Designing an antibody Fv against a PqqD family protein

Target, a PqqD family protein from Hyphomicrobiales (residues unprefixed): MDSISEDACFEPVSNLEVSEVPDGFVIYDEPNGKVHYLNPTAAIIYSLCNGKKTVADIQSFIRSAYETDEKTELDGFFQELSDANLIVKRK

Starting Fv (heavy chain H:, light chain L:, each numbered sequentially): VH: EVKLVESGGGLVQPGGSLRLSCATSGFTLSRAIMAWVRQPPGKALEWLAFIKKGSKGPTTDYSASVKGRFTISRDNSQSILYLQMNTLRAEDSATYYCARFTLRDGKSYYWGQGTLVTVSA VL: QVLMTQTPLSLPVSLGDQASISCRSSQSISEIILRLFFEWYLQKPGQSPKLLIYKASNRASGVPDRFSGSGSGTDFTLKISRVEAEDLGVYYCFQLLIDSATFGGGTKLEIK

A model of the two together, with the target as the first chain:
């Protein structure tokens, strides 16, 4: 698997049905017959992936909002969302 | 126990400069999202700037109304937030607040009491 | 980018009345981001703003339960079930974005 560049910008995969639930998102991927659950952190990251903000921008915002230096929880969320075909790198 | 105290306001002529300070305590300034917000007399609140932690030092954002004229910065060792205001105009007359935005404690903003800036010929 | 339209600008009430204040965010970003970072503030005369509601519906510490916030899509509402004298002042809605923020124009809650 290719590593996620901090300079990369992601946007949501089209044609997914997204529902807000109390503890995050439920995303229905009808073409692949899958249902994805995003916890609160993953839901925030997914929502910030607008094709314009870099991975670094999003990580810095989240770390600052929670006033933490912890890296490991955030580094994997982009990879997991990408591996699940919920976000795609913008050209 | 979080405290924010603004200072440095006063009377200044159009075209002049002024530096505001915000003394902070009760949290780690270097990790926080800090803002400057102003309120002209009798008017609405206006967000001006953010400073937050970035991977290679602090990152900053500005409203269109002040971009290029105002600079937000901080001294983490002294726990002081700054707003450098250049090329001041009459419409910059306002009470200026510093604020801490955080999701850590379930609260969004902690506010100072404000410092008054008057730009008058 | 996000515009915040707050109504009404002035809301005269009698003590004990229910009051309702509306705020609409422009539809230019994700509705979850709008809701997660949507807040209500009260500013009493001569004071700094104080947080009432965060995440659109959660009361801040020390805020009485007569205050409630709600939102659907881009439309948000603050309700006060029985207005008291200490509730008078100017109410602001607030939208945080990753690199900017916007306050509504304010609603002055005042006695008839």

Every gain, loss and neutral effect described here, like every structure, is a computational estimate rather than a measurement.

1. With H:R100F + L:I32R in place, predicted binding falls relative to the starting design. Phenylalanine rests against E67 but cannot keep the salt bridge that H:R100 makes, while L:32 trades F25 for V18 and Y46. The lost charge pair is a plausible cause, though neither mutation is tested alone.

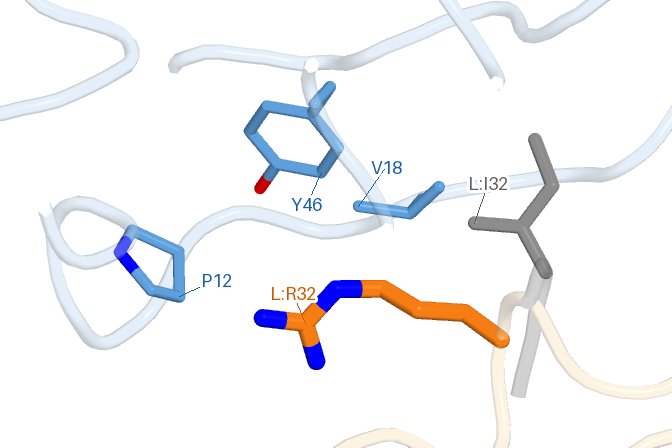
L:I32R near P12, V18 and Y46, with the old binder laid onto the new pose (old side chain gray, new orange, target residues blue). Each close-up shows one of several predicted models, with close polar atoms joined by dashes; the text goes by what most predictions agree on, which may be fewer bonds.

2. The H:R104Y variant is predicted to be a far worse binder than the current lead. This CDR-H3 arginine only grazes A65, Y66 and E67, yet with tyrosine the complex cannot be modelled reliably. Such light contacts do not explain so large a loss.

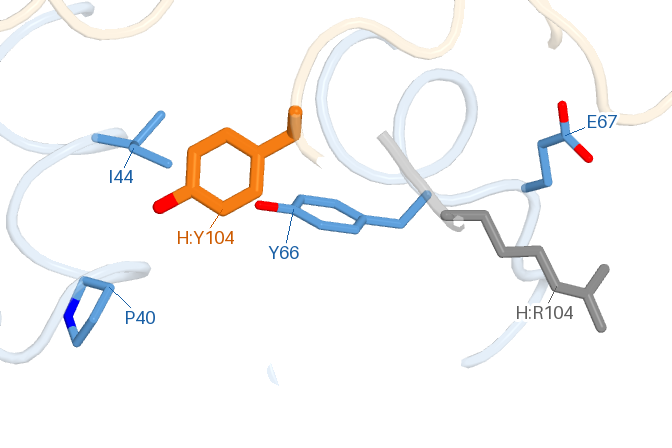
H:R104Y laid onto the earlier pose, with P40, I44, Y66 and E67.

3. Introduced into the current lead, H:K52R + H:G54D + L:I98L produces a predicted loss in binding. In the lead, the two CDR-H2 residues skim S64 and S60, and L:I98 lies against K53, I58 and F61. The variant has no dependable placement on the target, so the cause stays open.

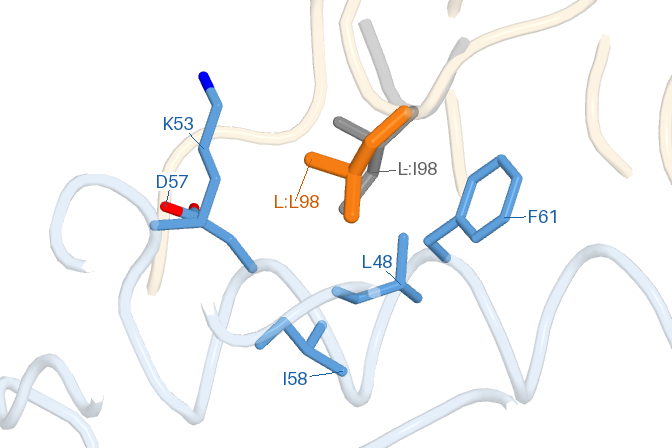
L:I98L with L48, K53, D57, I58 and F61.

4. As a variant of the current lead, H:A32H + H:I33Q is a weaker binder in the model. H:32 loses E67, H:33 loses F61, S64 and A65, and their CDR-H1 neighbour H:R31 gives up both E67 and its salt bridge to D69. Added bulk at H:32 or added polarity at H:33 may unseat the loop.

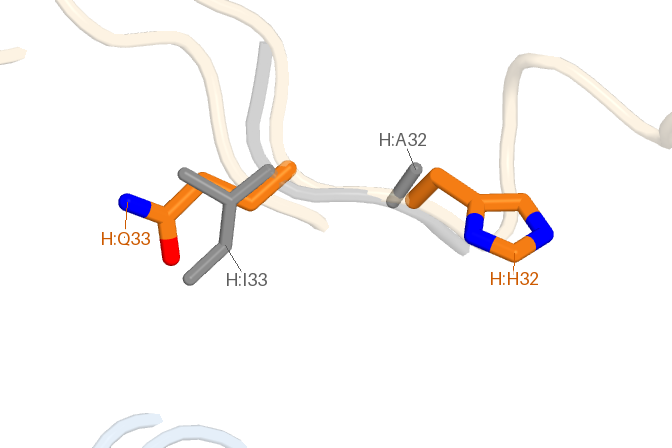
H:A32H + H:I33Q, with the old binder laid onto the new pose.

5. Following H:K53V + L:E31N, computed binding is essentially unaltered. Valine gives up lysine's salt bridge to D69 but leans on S64, with backbone hydrogen bonds now to S60 as well as S64. L:31 makes no lasting contact either way, and L:L36 leaves I44. H:R31 also loses its D69 bridge, which suggests that pairing with D69 is dispensable.

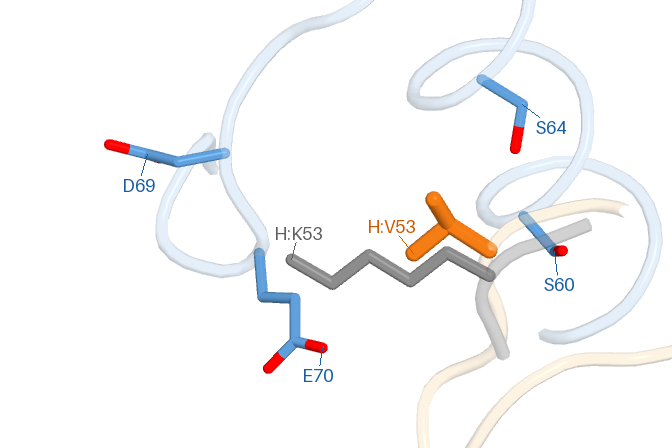
H:K53V with S60, S64, D69 and E70.

6. On this prediction, H:L103P + H:R104Y + L:F37Y would make binding far weaker. In the lead, H:L103 covers A65 and Y66 and forms a main-chain hydrogen bond with A65, while L:F37 meets F61. No credible complex emerges for the variant. Proline lacks a backbone NH and could disturb that bond, but H:R104Y alone already causes a large predicted loss, so the other mutations cannot be judged.

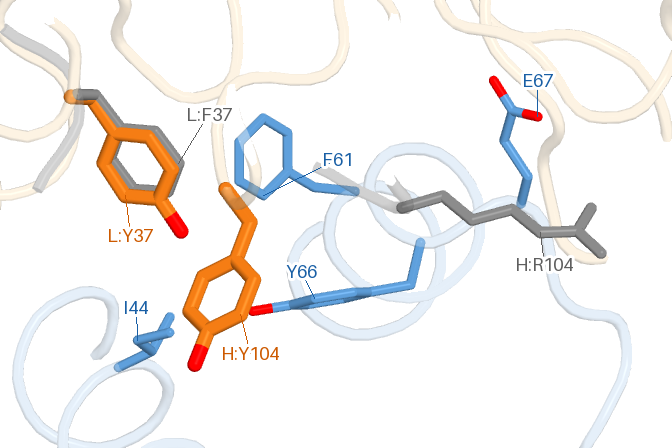
H:R104Y + L:F37Y laid onto the earlier pose, with I44, F61, Y66 and E67.

7. With H:T102V + L:I33M + L:I98T in place, predicted binding falls sharply. Valine lacks the hydroxyl through which H:T102 bonds to E67, methionine changes the side chain facing S47 and L48, and threonine offers less nonpolar surface to K53, I58 and F61. Any of these could matter, but the variant's position is too uncertain to tell.

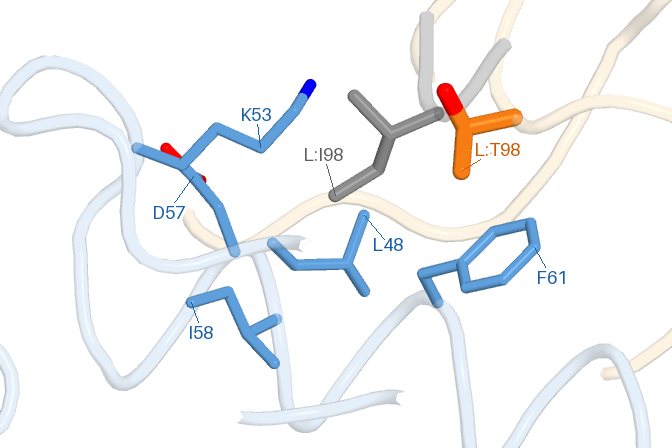
L:I98T with L48, K53, D57, I58 and F61.

8. The L:R35K + L:L97G variant is predicted to be a better binder than the starting design and replaces it as the current lead. Before and after, L:35 in CDR-L1 only brushes E20, as L:97 in CDR-L3 does F61. Glycine might let its loop settle differently, but the contacts do not explain the gain.

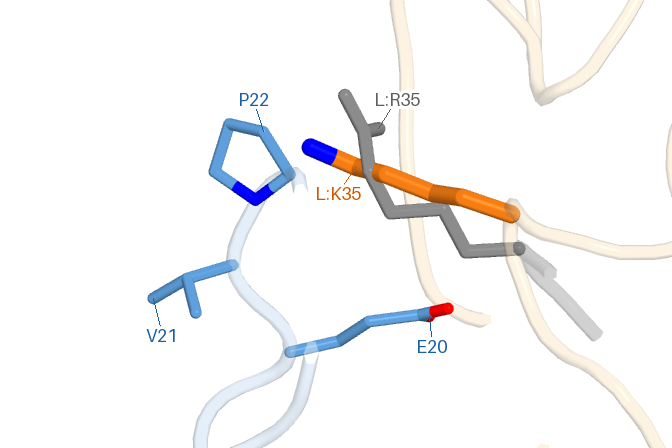
L:R35K near E20, V21 and P22, with the old binder laid onto the new pose.

9. Introduced into the current lead, H:I33L produces a predicted gain in binding and is carried forward. Leucine keeps S64 and A65, lets go of F61 and adds a main-chain hydrogen bond with S64. Nearby, H:K52 settles against S64, H:T59 bonds to S60 and H:R31 bonds to the E67 backbone, although H:A32 leaves E67. Moving the side-chain branch away from the backbone may seat the loop better on this helix while keeping the position hydrophobic.

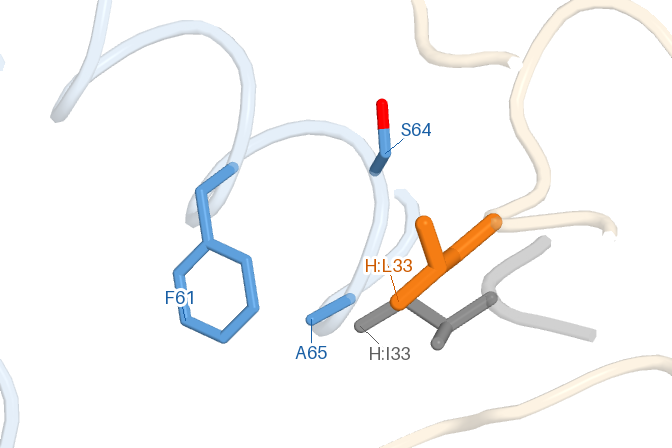
H:I33L with F61, S64 and A65.

10. As a variant of the current lead, H:K53V + H:K107G + L:I33L is expected to be about as effective a binder. H:53 keeps its backbone bonds to S60 and S64 and adds contact with E70, while H:107 remains out of steady contact. L:33 retains S47 and exchanges F25 for L48. These changes may be minor or may cancel.

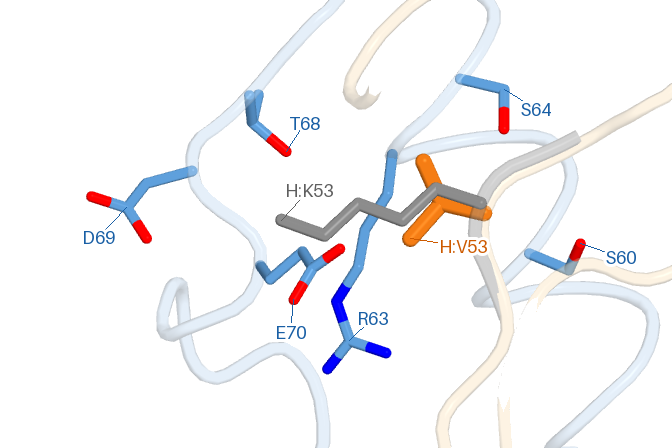
H:K53V with S60, R63, S64 and E70.

11. Following H:K53V + L:E31K + L:F38L, modelled binding is about the same. Valine again preserves the backbone bonds and touches S64. The new L:K31 hardly reaches E20, so the charge reversal earns no salt bridge, and L:38 has no stable target contact in either form.

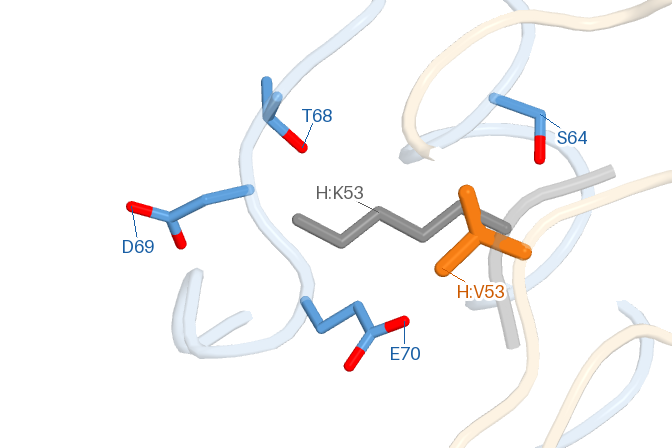
H:K53V with S64, T68, D69 and E70.

12. On this prediction, H:G54D + H:R100T + L:L96M would make binding weaker. H:100 loses its E67 salt bridge, L:96 loosens its hold on F61, and H:54 drops its faint contact with S60. The binder shifts, gaining a bridge from H:K56 to E6 but losing hydrogen bonds to S60, A65 and E67. As in variant 1, replacing H:R100 is a suspect, though it is not isolated.

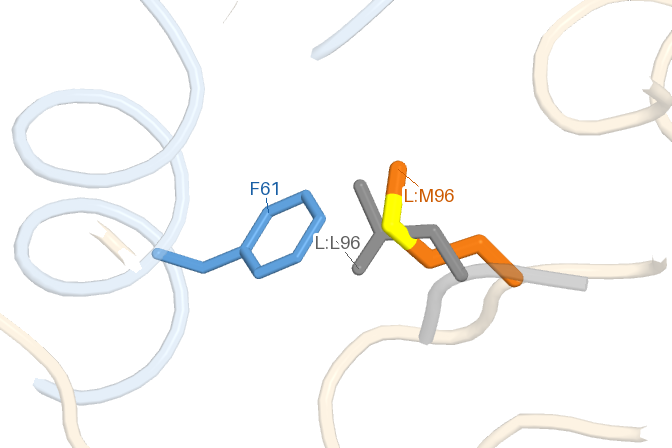
L:L96M with F61.

13. With H:K53S + L:I33H + L:I98Q in place, predicted binding rises, and this variant becomes the current lead. Serine adds a side-chain hydrogen bond to S64. Histidine sits lightly by S47 and L48, whereas isoleucine presses on F25 and S47. Glutamine keeps K53 and F61, trades D57 and I58 for L48, and bonds to the L48 backbone. Elsewhere, H:L33 gains F61, L:I32 gains Y46 and H:T102 bonds to E67. The new polar contacts may help, but no single mutation can be credited.

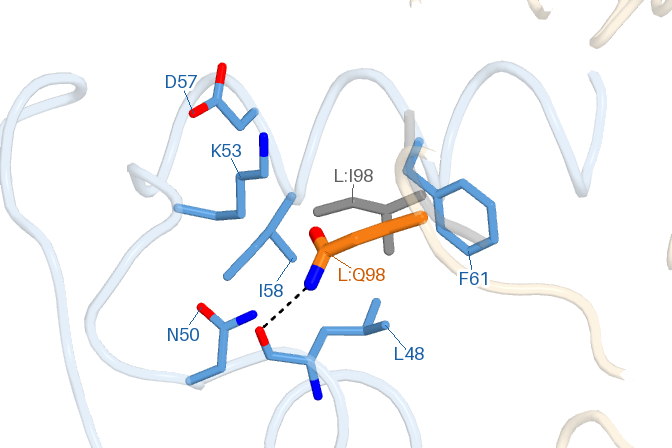
L:I98Q with L48, N50, K53, D57, I58 and F61.

14. The H:S53V variant is predicted to be about as good a binder as the current lead, which keeps serine. Valine replaces the hydroxyl's bond to S64 with simple packing, and H:R104 slips off Y66. The backbone bonds to S60 and S64 persist, suggesting that the main chain matters more here than the side chain.

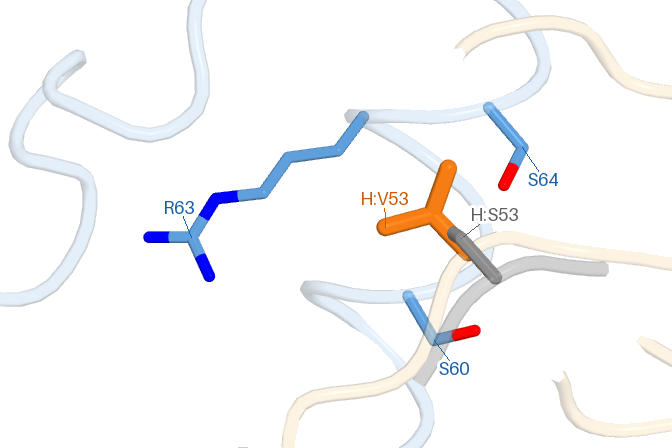
H:S53V with S60, R63 and S64.

15. Introduced into the current lead, H:S53V + L:H33L produces a computed loss in binding. Valine keeps the backbone bonds and is neutral alone, so suspicion falls on L:H33L, at least in this pairing. Leucine lies more firmly on S47 and L48 than histidine does, but L:I32 leaves Y46 and S47 for E20, and H:L33 loses F61. Closer packing at one position may come at the expense of others.

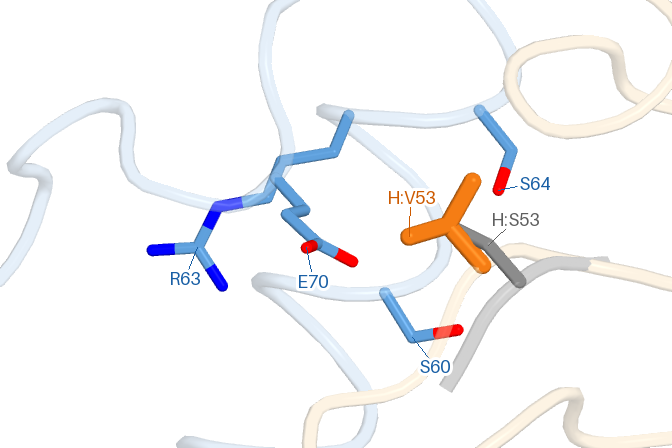
H:S53V with S60, R63, S64 and E70.

16. As a variant of the current lead, H:L103M + L:D99T is predicted to be a weaker binder. Methionine preserves leucine's contacts with A65 and Y66, including the main-chain bond. Threonine cannot sustain the salt bridge from L:D99 to K53, and H:L33 loses F61. The broken charge pair is the likelier cause, though this remains an inference.

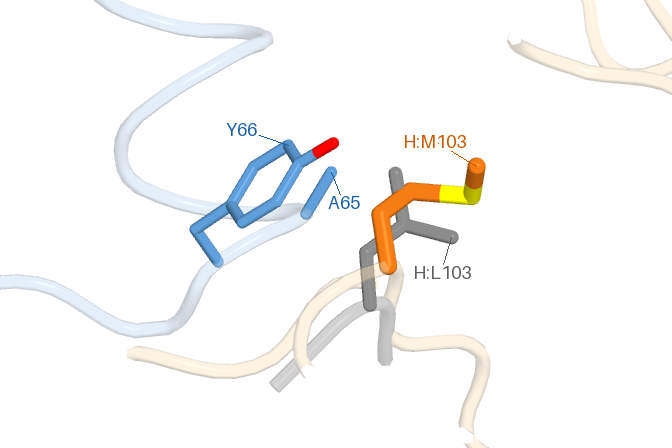
H:L103M with A65 and Y66.

The best design overall is variant 13, which carries H:I33L + H:K53S + L:I33H + L:R35K + L:L97G + L:I98Q. It is predicted to bind far better than the start, and its interface is modelled with moderate confidence.

Final Fv: VH: EVKLVESGGGLVQPGGSLRLSCATSGFTLSRALMAWVRQPPGKALEWLAFIKSGSKGPTTDYSASVKGRFTISRDNSQSILYLQMNTLRAEDSATYYCARFTLRDGKSYYWGQGTLVTVSA VL: QVLMTQTPLSLPVSLGDQASISCRSSQSISEIHLKLFFEWYLQKPGQSPKLLIYKASNRASGVPDRFSGSGSGTDFTLKISRVEAEDLGVYYCFQLGQDSATFGGGTKLEIK

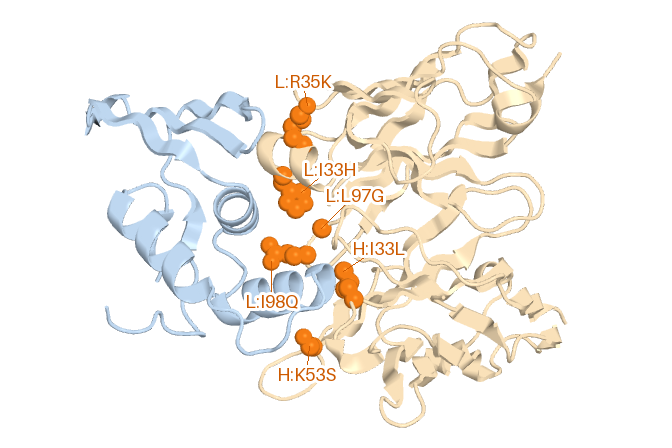
The final complex, with the target pale blue, the binder pale orange and the mutated side chains as orange spheres.

The predictions favor a binder that grips the target helix bearing S60 to Y66 through both packing and hydrogen bonds. Hydrophobic H:L33, L:F37 and L:L96 gather around F61, H:L103 covers A65 and Y66, and the backbones of H:33, H:53 and H:103 bond to the helix. Leucine is preferred to isoleucine at H:33, whereas H:53 accepts serine or valine. L:I32 and L:L36 extend the nonpolar surface over F25, I44 and Y46.

They also favor complementary charges around this core: H:R100 with E67 and L:D99 with K53. L:K35 pairs with E20 in the final model too. Lysine at L:35 with glycine at L:97, and histidine at L:33 with glutamine at L:98, are supported mainly as parts of combinations.

The clearest thing to avoid is tyrosine in place of H:R104, which ends up against Y66 and E67. With less certainty, because the mutations come in groups, the predictions also disfavor removing the charges at H:100 or L:99, placing histidine and glutamine at H:32 and H:33, and replacing L:H33 with leucine.